User: The target is the ChsH2 C-terminal OB-fold domain-containing protein from Hyphomicrobiales.

Target sequence: MTDKPPFTATELTRPFWDATLERRFLLQYDPAADRYQFYPRPISLFTPRTDLEWREASGAGTLVAVSLCHTPGPGFGPETPYILSIVRLREGPRVFARVTGAAYEDLRVGQEMRLVWGEERGEGREYLFAPAGANP

Starting nanobody, numbered sequentially: QVQLQESGGGLVQAGGSLRLSCAASGSVNEDDFMGWYRQAPGKQREFVAISRLGIALYAGSVKGRFTISRDNAKNTVYLQMNSLEPEDTAVYYCNVLTNYDDYWGQGTQVTVSA

Computed backbone of the complex, before any changes:
């Protein structure tokens, strides 16, 4: 096991992190706005509601930003360089995560991405993205 | 609603520096993404840099030369551009990505002469 920082759940975020242990990515959903949000918050971004629902994301998204990281965070030295990204989920929210399954130079802003799962750390499991429908 | 106003563009010789600023009006949370994209004539808009909660991502072509920074009290994002090259010539657009919406400025022209 590496020195990577563990995922730590709070009372607010526990449903999300518990779900990651089952490889499920939950979003908060505001039924009045018909909109999703991420990361978990105590109140809707769209209305003054606090009674948000938990709904599982499709796992599909679009690459918005991508960078190659040569300066590792704690515990990531053996994996350096690694790819960091922002992906816009089909449901709307933007998610910051690492990319796997492609070389940095092959990634294009706008391409389709799919959620994949990494190692369990602390109270959750790492979520990442990979190209959707690209060469296996 | 968020409205974005860029400033700081202009003409500069290769090797020079410029600092772009973008002031946001409206509600921008500290955990929203703020950043910069650019578009050269005849090309698609491309990613330059983006920042959230003290973490920055840079396109490979600008890494080490450009630095993004953010003043949350002023709702302002900056792009310090050093060692400019003619290939950096483009309209630079400020961008805010909230959970659901994309906001864009009108752009500021940066021209780098040889």
């Amino acid at each position: 096991m590496t020195d990577k920082p563990p995922f730590t759940a709070t009372e607010l975020t526990r449903p999300f992190w518990d779900a990651t242990l089952e490889r499920r990515f939950l979003l908060q959903y505001d039924p009045a706005a018909d909109r999703y949000q991420f990361y978990p918050r105590p109140i809707s971004l769209f209305t003054p509601r606090t009674d948000l629902e938990w709904r599982e994301a499709s796992g599909a998204g679009t690459l918005v930003a991508v960078s190659l990281c040569h300066t590792p965070g704690p515990g990531f030295g053996p994996e350096t360089p690694y790819i960091l990204s922002i992906v816009r989920l089909r449901e709307g929210p933007r998610v910051f995560a690492r990319v796997t399954g492609a070389a940095y130079e092959d990634l294009r802003v706008g391409q389709e991405m799919r959620l994949v799962w990494g190692e369990e750390r602390g109270e959750g499991r790492e979520y990442l993205f990979a190209p959707a429908g690209a060469n296996p | 609603q968020v409205q974005l106003q860029e400033s700081g563009g202009g003409l500069v010789q290769a090797g020079g520096s410029l600092r772009l600023s973008c002031a946001a009006s409206g509600s921008v949370n500290e955990d929203d993404f703020m950043g910069w994209y650019r578009q050269a004539p005849g090309k698609q808009r491309e990613f330059v840099a983006i920042s959230r909660l003290g973490i920055a991502l840079y396109a490979g072509s600008v890494k080490g030369r450009f630095t993004i920074s953010r003043d949350n009290a002023k709702n302002t994002v900056y792009l310090q551009m050093n060692s400019l090259e003619p290939e950096d010539t483009a309209v630079y657009y400020c961008n805010v990505l909230t959970n659901y919406d994309d906001y864009w400025g009108q752009g500021t022209q940066v021209t780098v002469s040889a």

Expert: All structures and binding outcomes here are computed predictions, not measurements.

User: Round one makes Ile50Leu + Leu97Ile, in the binder's CDR2 and CDR3. What do the old residues touch?

Expert: The starting design has no reliable pose, so neither has known partners. Predicted affinity falls. Both substitutions only move a branch in a hydrophobic side chain, and with the variant also poorly placed, no contacts explain the loss. The start remains the incumbent.

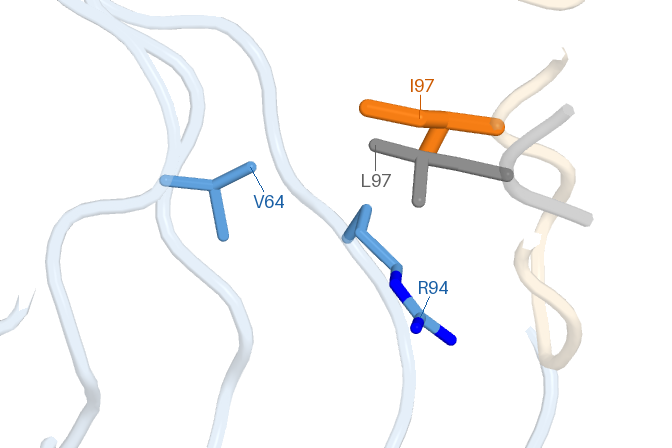
Leu97Ile near target Val64 and Arg94, with the old side chain gray, the new one orange and target residues blue. Dashes in these pictures mark polar contacts in a single prediction; the description keeps to bonds found in a majority of the models.

User: What about Leu57Ile + Asn99Gln, also in CDR2 and CDR3?

Expert: Again the old contacts are unknown, and the pair lowers predicted affinity. Rebranching one side chain and lengthening an amide leaves the pose unresolved, so neither is kept.

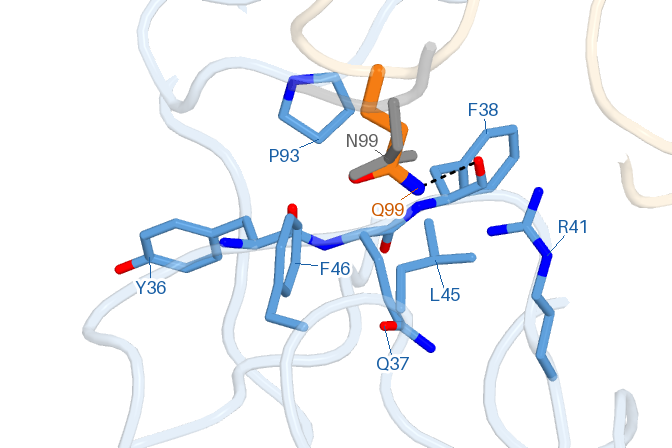
Asn99Gln with target Tyr36, Gln37, Phe38, Arg41, Leu45 and Phe46.

User: And Asp102Gly alone, in CDR3?

Expert: Asp102 has no assignable partner in the incumbent. Predicted affinity falls without it. Glycine removes a negative charge and loosens the backbone; either could matter, but there is no dependable pose to tell.

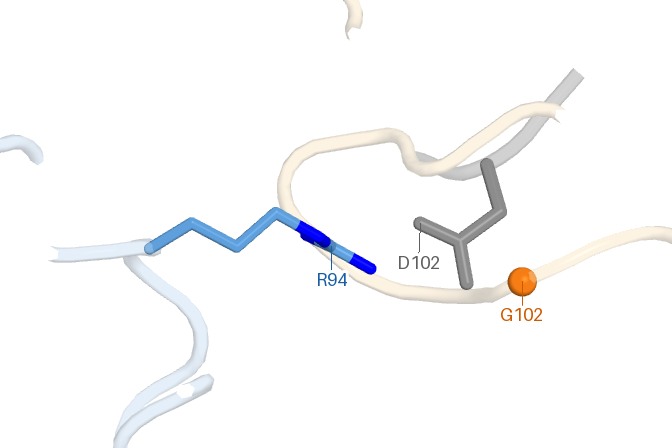
Asp102Gly with target Arg94.

User: How does Tyr100Phe + Asp101Gly fare?

Expert: These CDR3 neighbors also lack defined contacts. The result is a fall in predicted affinity. A hydroxyl and a carboxylate disappear together, and the still uncertain pose cannot show which matters.

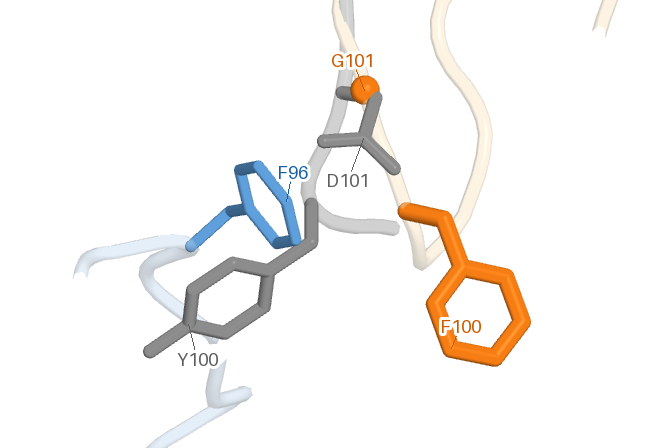
Tyr100Phe + Asp101Gly near target Phe96, with the old binder laid onto the new pose.

User: What does Phe33Glu do in CDR1?

Expert: What the ring touches is unclear, and replacing it brings predicted affinity down. No reliable pose emerges, though an acid may be a poor stand-in for a large hydrophobic surface.

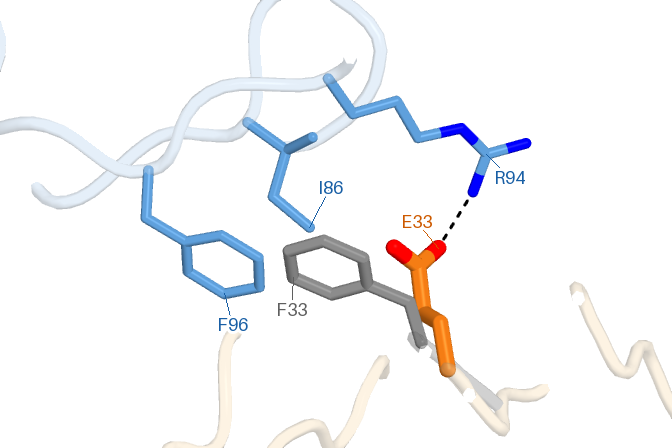
Phe33Glu with target Ile86, Arg94 and Phe96.

User: And Asp31Ile + Phe33Gln, in the same loop?

Expert: Neither old residue can be placed against the target. Predicted affinity falls here too. The variant gives up both a charge and a ring, with no trustworthy contacts to explain the outcome. The start stays.

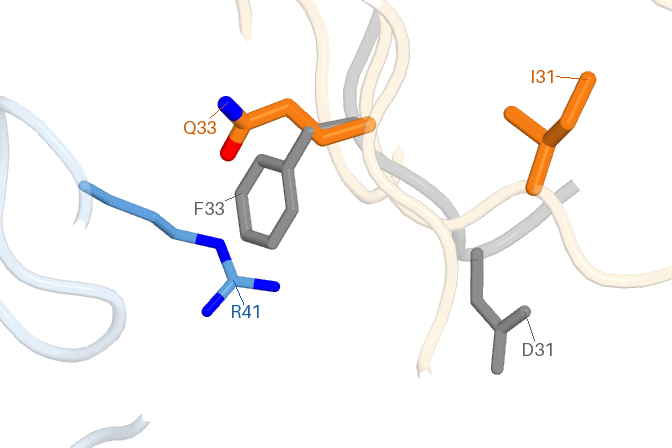
Asp31Ile + Phe33Gln near target Arg41, with the old binder laid onto the new pose.

User: What happens with Arg52Leu + Tyr100Val?

Expert: The old residues, in CDR2 and CDR3, have no established partners. Predicted affinity rises sharply, and this becomes the incumbent. A credible pose appears, with Val100 against target Arg35 and Phe46, while Leu52 makes no lasting contact. Valine may fit where tyrosine is too bulky, or shedding a positive charge may suit this arginine-rich face; the pairing leaves that open.

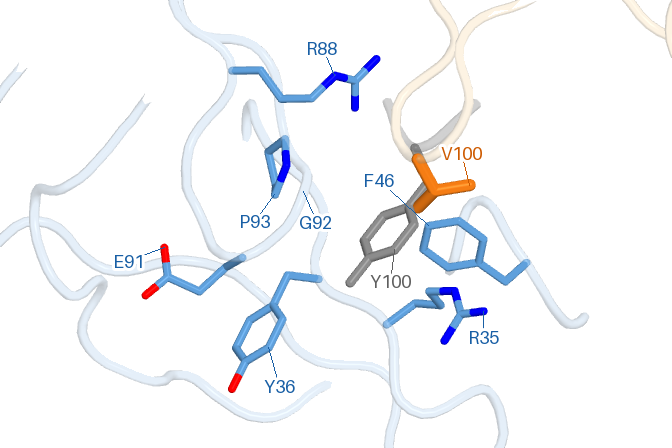
Tyr100Val with target Arg35, Tyr36, Phe46, Arg88, Glu91, Gly92 and Pro93.

User: What about Asp31Gln + Asp32Gln in CDR1?

Expert: Binder Asp31 forms a salt bridge with Arg41 in a target loop, and Asp32 grazes target Arg94. Predicted affinity falls steeply. The pose becomes unreliable again, plausibly because neutral amides cannot replace the acids' attraction to arginine. Both aspartates stay.

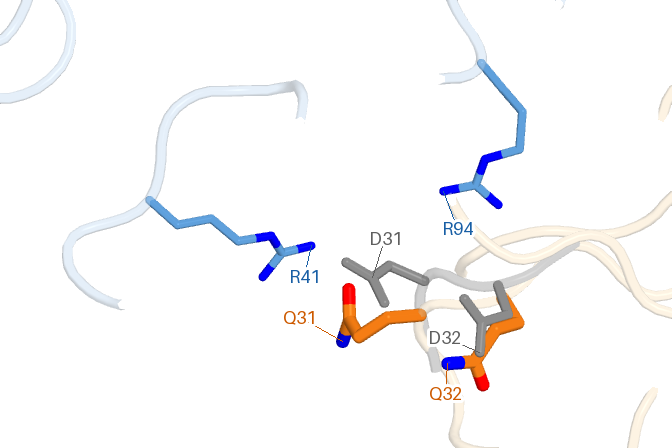
Asp31Gln + Asp32Gln with target Arg41 and Arg94, the variant laid onto the earlier design's pose.

User: And Val100Gln by itself?

Expert: Binder Val100 rests against target Arg35 and Phe46. With glutamine, predicted affinity rises, giving a new incumbent. Gln100 keeps both contacts and adds a hydrogen bond to the backbone of target Tyr36. The likely benefit is a slim side chain that still packs while its amide reaches a polar partner.

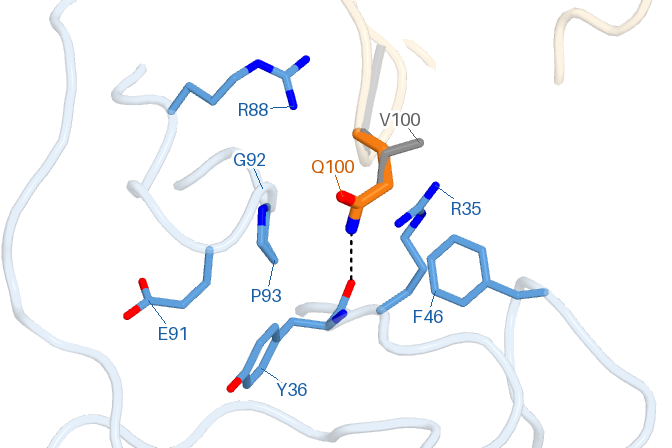
Val100Gln with target Arg35, Tyr36, Phe46, Arg88, Glu91, Gly92 and Pro93.

User: How does Leu53Asp + Leu97Asn compare?

Expert: Leu53 in CDR2 has no stable contact. Leu97 lies against target Val64, and its backbone hydrogen-bonds to target Arg94. Predicted affinity rises, and both substitutions carry forward. Asn97 retains those contacts and adds packing and another hydrogen bond with Arg94, while Asp53 stays unengaged. Elsewhere, Gln100 gains a backbone hydrogen bond to target Arg88, but Asp32 loses a salt bridge to Arg94. The new amide may help, as may the added negative charge.

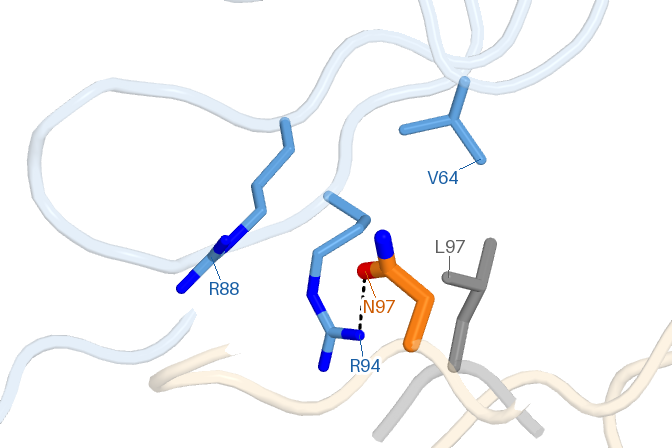
Leu97Asn with target Val64, Arg88 and Arg94.

User: What about Asn99Gln + Asp102Ser?

Expert: Binder Asn99 packs against target Phe46 and Gly92, hydrogen-bonds to the Tyr36 backbone, and bonds through its own backbone to Arg88. Asp102 only brushes that arginine. Predicted affinity falls, so the incumbent holds. Gln99 keeps the Arg88 bond but shifts to target Leu45, Arg94 and the Phe38 backbone; Ser102 still just skims Arg88. The longer amide may fit less well, or the lost charge may be responsible.

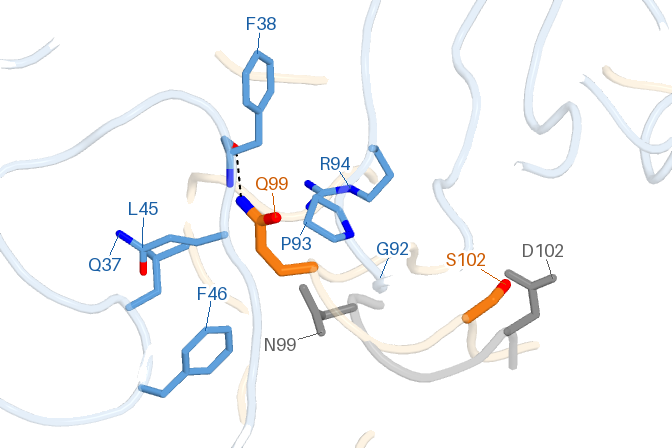
Asn99Gln + Asp102Ser with target Gln37, Phe38, Leu45, Phe46, Gly92, Pro93 and Arg94.

User: And Val28Ile + Thr98Tyr?

Expert: Val28 in CDR1 has no persistent contact, and Thr98 in CDR3 makes a backbone hydrogen bond to target Arg88. Up goes predicted affinity, and the variant takes over as incumbent. Neither new residue steadily touches the target, but the pose shifts. Binder Leu57 gains packing on target Phe96, Asn95 bonds to Arg94, and Gln100 bonds to the Tyr36 backbone, while some packing elsewhere is lost. The effect is probably indirect, perhaps through loop shape.

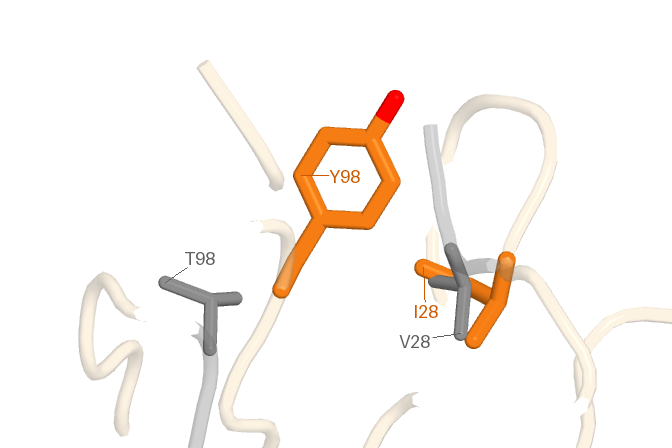
Val28Ile + Thr98Tyr, with the old binder laid onto the new pose and no target residue close enough to draw.

User: What does Phe33Ala + Asp102Trp do?

Expert: Binder Phe33 sits on target Ile86 and Arg94, and Asp102 now forms salt bridges with Arg88 and Arg94. There is a large fall in predicted affinity, and the pair is dropped. Ala33 reaches only Arg94, Trp102 trades both bridges for packing on target Val64, and Gln100 loses its bonds to the target backbone. The new hydrophobic contact apparently cannot offset these losses.

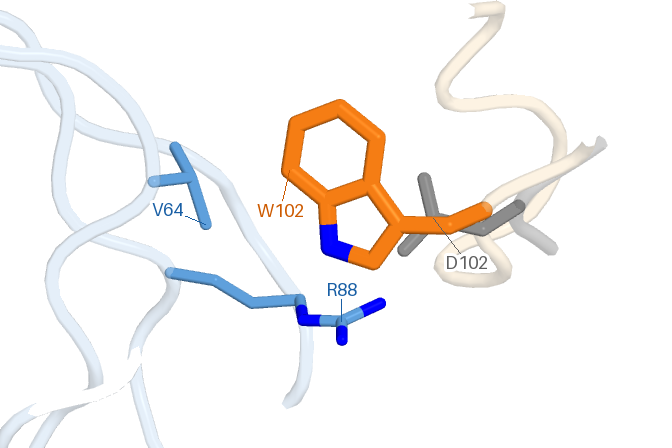
Asp102Trp with target Val64 and Arg88, the old binder laid onto the new pose.

User: What about Phe33Ile + Asn95Ser?

Expert: Phe33 covers target Ile86 and Arg94, and Asn95 in CDR3 hydrogen-bonds to that arginine. Predicted affinity falls a long way, leaving the incumbent in place. Ile33 keeps both partners, but Ser95 loses contact, and binder Phe47 and Leu57 slip off target Val66 and Ile86, respectively. Serine may be too short, or isoleucine may support the surrounding packing less well than a ring.

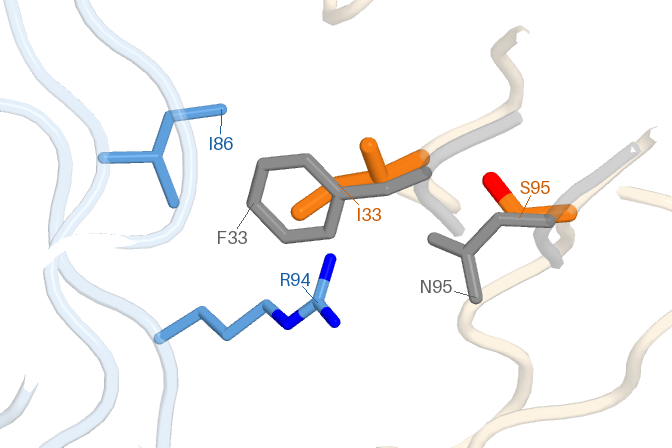
Phe33Ile + Asn95Ser with target Ile86 and Arg94.

User: And Tyr58Asn + Asp101Glu?

Expert: Tyr58 in CDR2 hydrogen-bonds through its backbone to target Ser67, and Asp101 forms a salt bridge with target Arg35. Predicted affinity falls, and neither substitution is kept. Both interactions survive, so the contacts do not explain the decline.

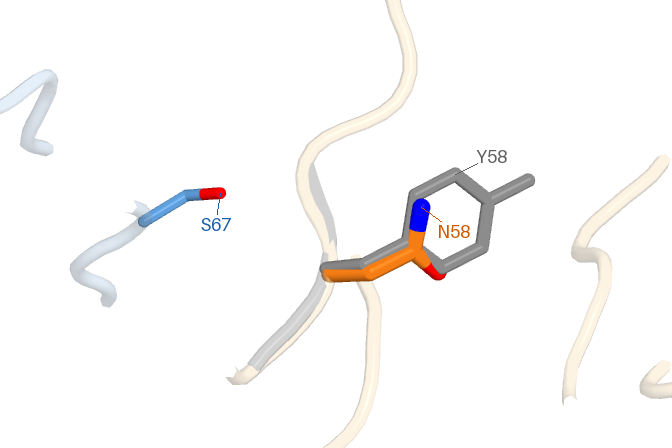
Tyr58Asn with target Ser67.

User: Which design is best overall, and what does this target want?

Expert: The incumbent from round twelve, carrying Val28Ile + Arg52Leu + Leu53Asp + Leu97Asn + Thr98Tyr + Tyr100Gln. Its predicted affinity is far above the start's, and its interface is modelled with confidence.

Best design: QVQLQESGGGLVQAGGSLRLSCAASGSINEDDFMGWYRQAPGKQREFVAISLDGIALYAGSVKGRFTISRDNAKNTVYLQMNSLEPEDTAVYYCNVNYNQDDYWGQGTQVTVSA

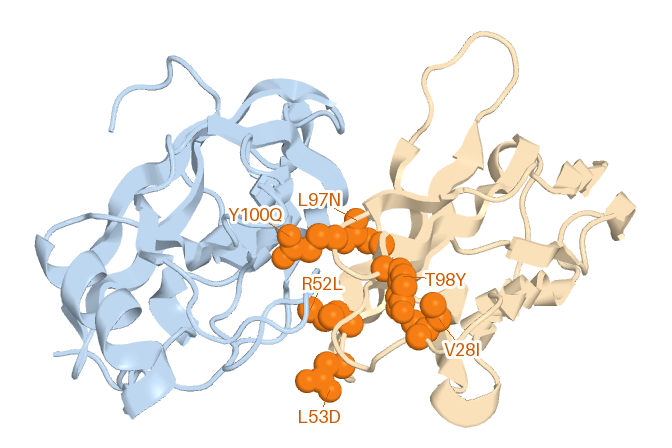
The whole final complex, target pale blue and binder pale orange, with side chains that differ from the start as orange spheres.

The predictions favor acids facing the target's arginines: binder Asp31 with Arg41, Asp101 with Arg35, and Asp102 with Arg88 and Arg94. They also favor amides in CDR3. Binder Asn95 and Asn97 engage target Arg94, and Asn99 rests on Leu45. Gln100, the only gain isolated to one substitution, bonds to the target backbone at Tyr36 and Phe38 while packing against Gln37, Leu45 and Pro93.

The target's strands take hydrophobic side chains: binder Phe33, Ile50 and Leu57 gather on Ile86, Leu57 also covers Leu84 and Phe96, and framework Phe47 meets Ala65 and Val66. Hydrogen bonds from binder Tyr37, Tyr58, Gly60 and Lys63 complete the interface.

The predictions disfavor removing those acids, replacing Phe33, shortening Asn95 or lengthening Asn99, although most of that evidence comes from paired substitutions. Even a variant that keeps its contacts can lose predicted affinity, so conservative changes are not automatically safe.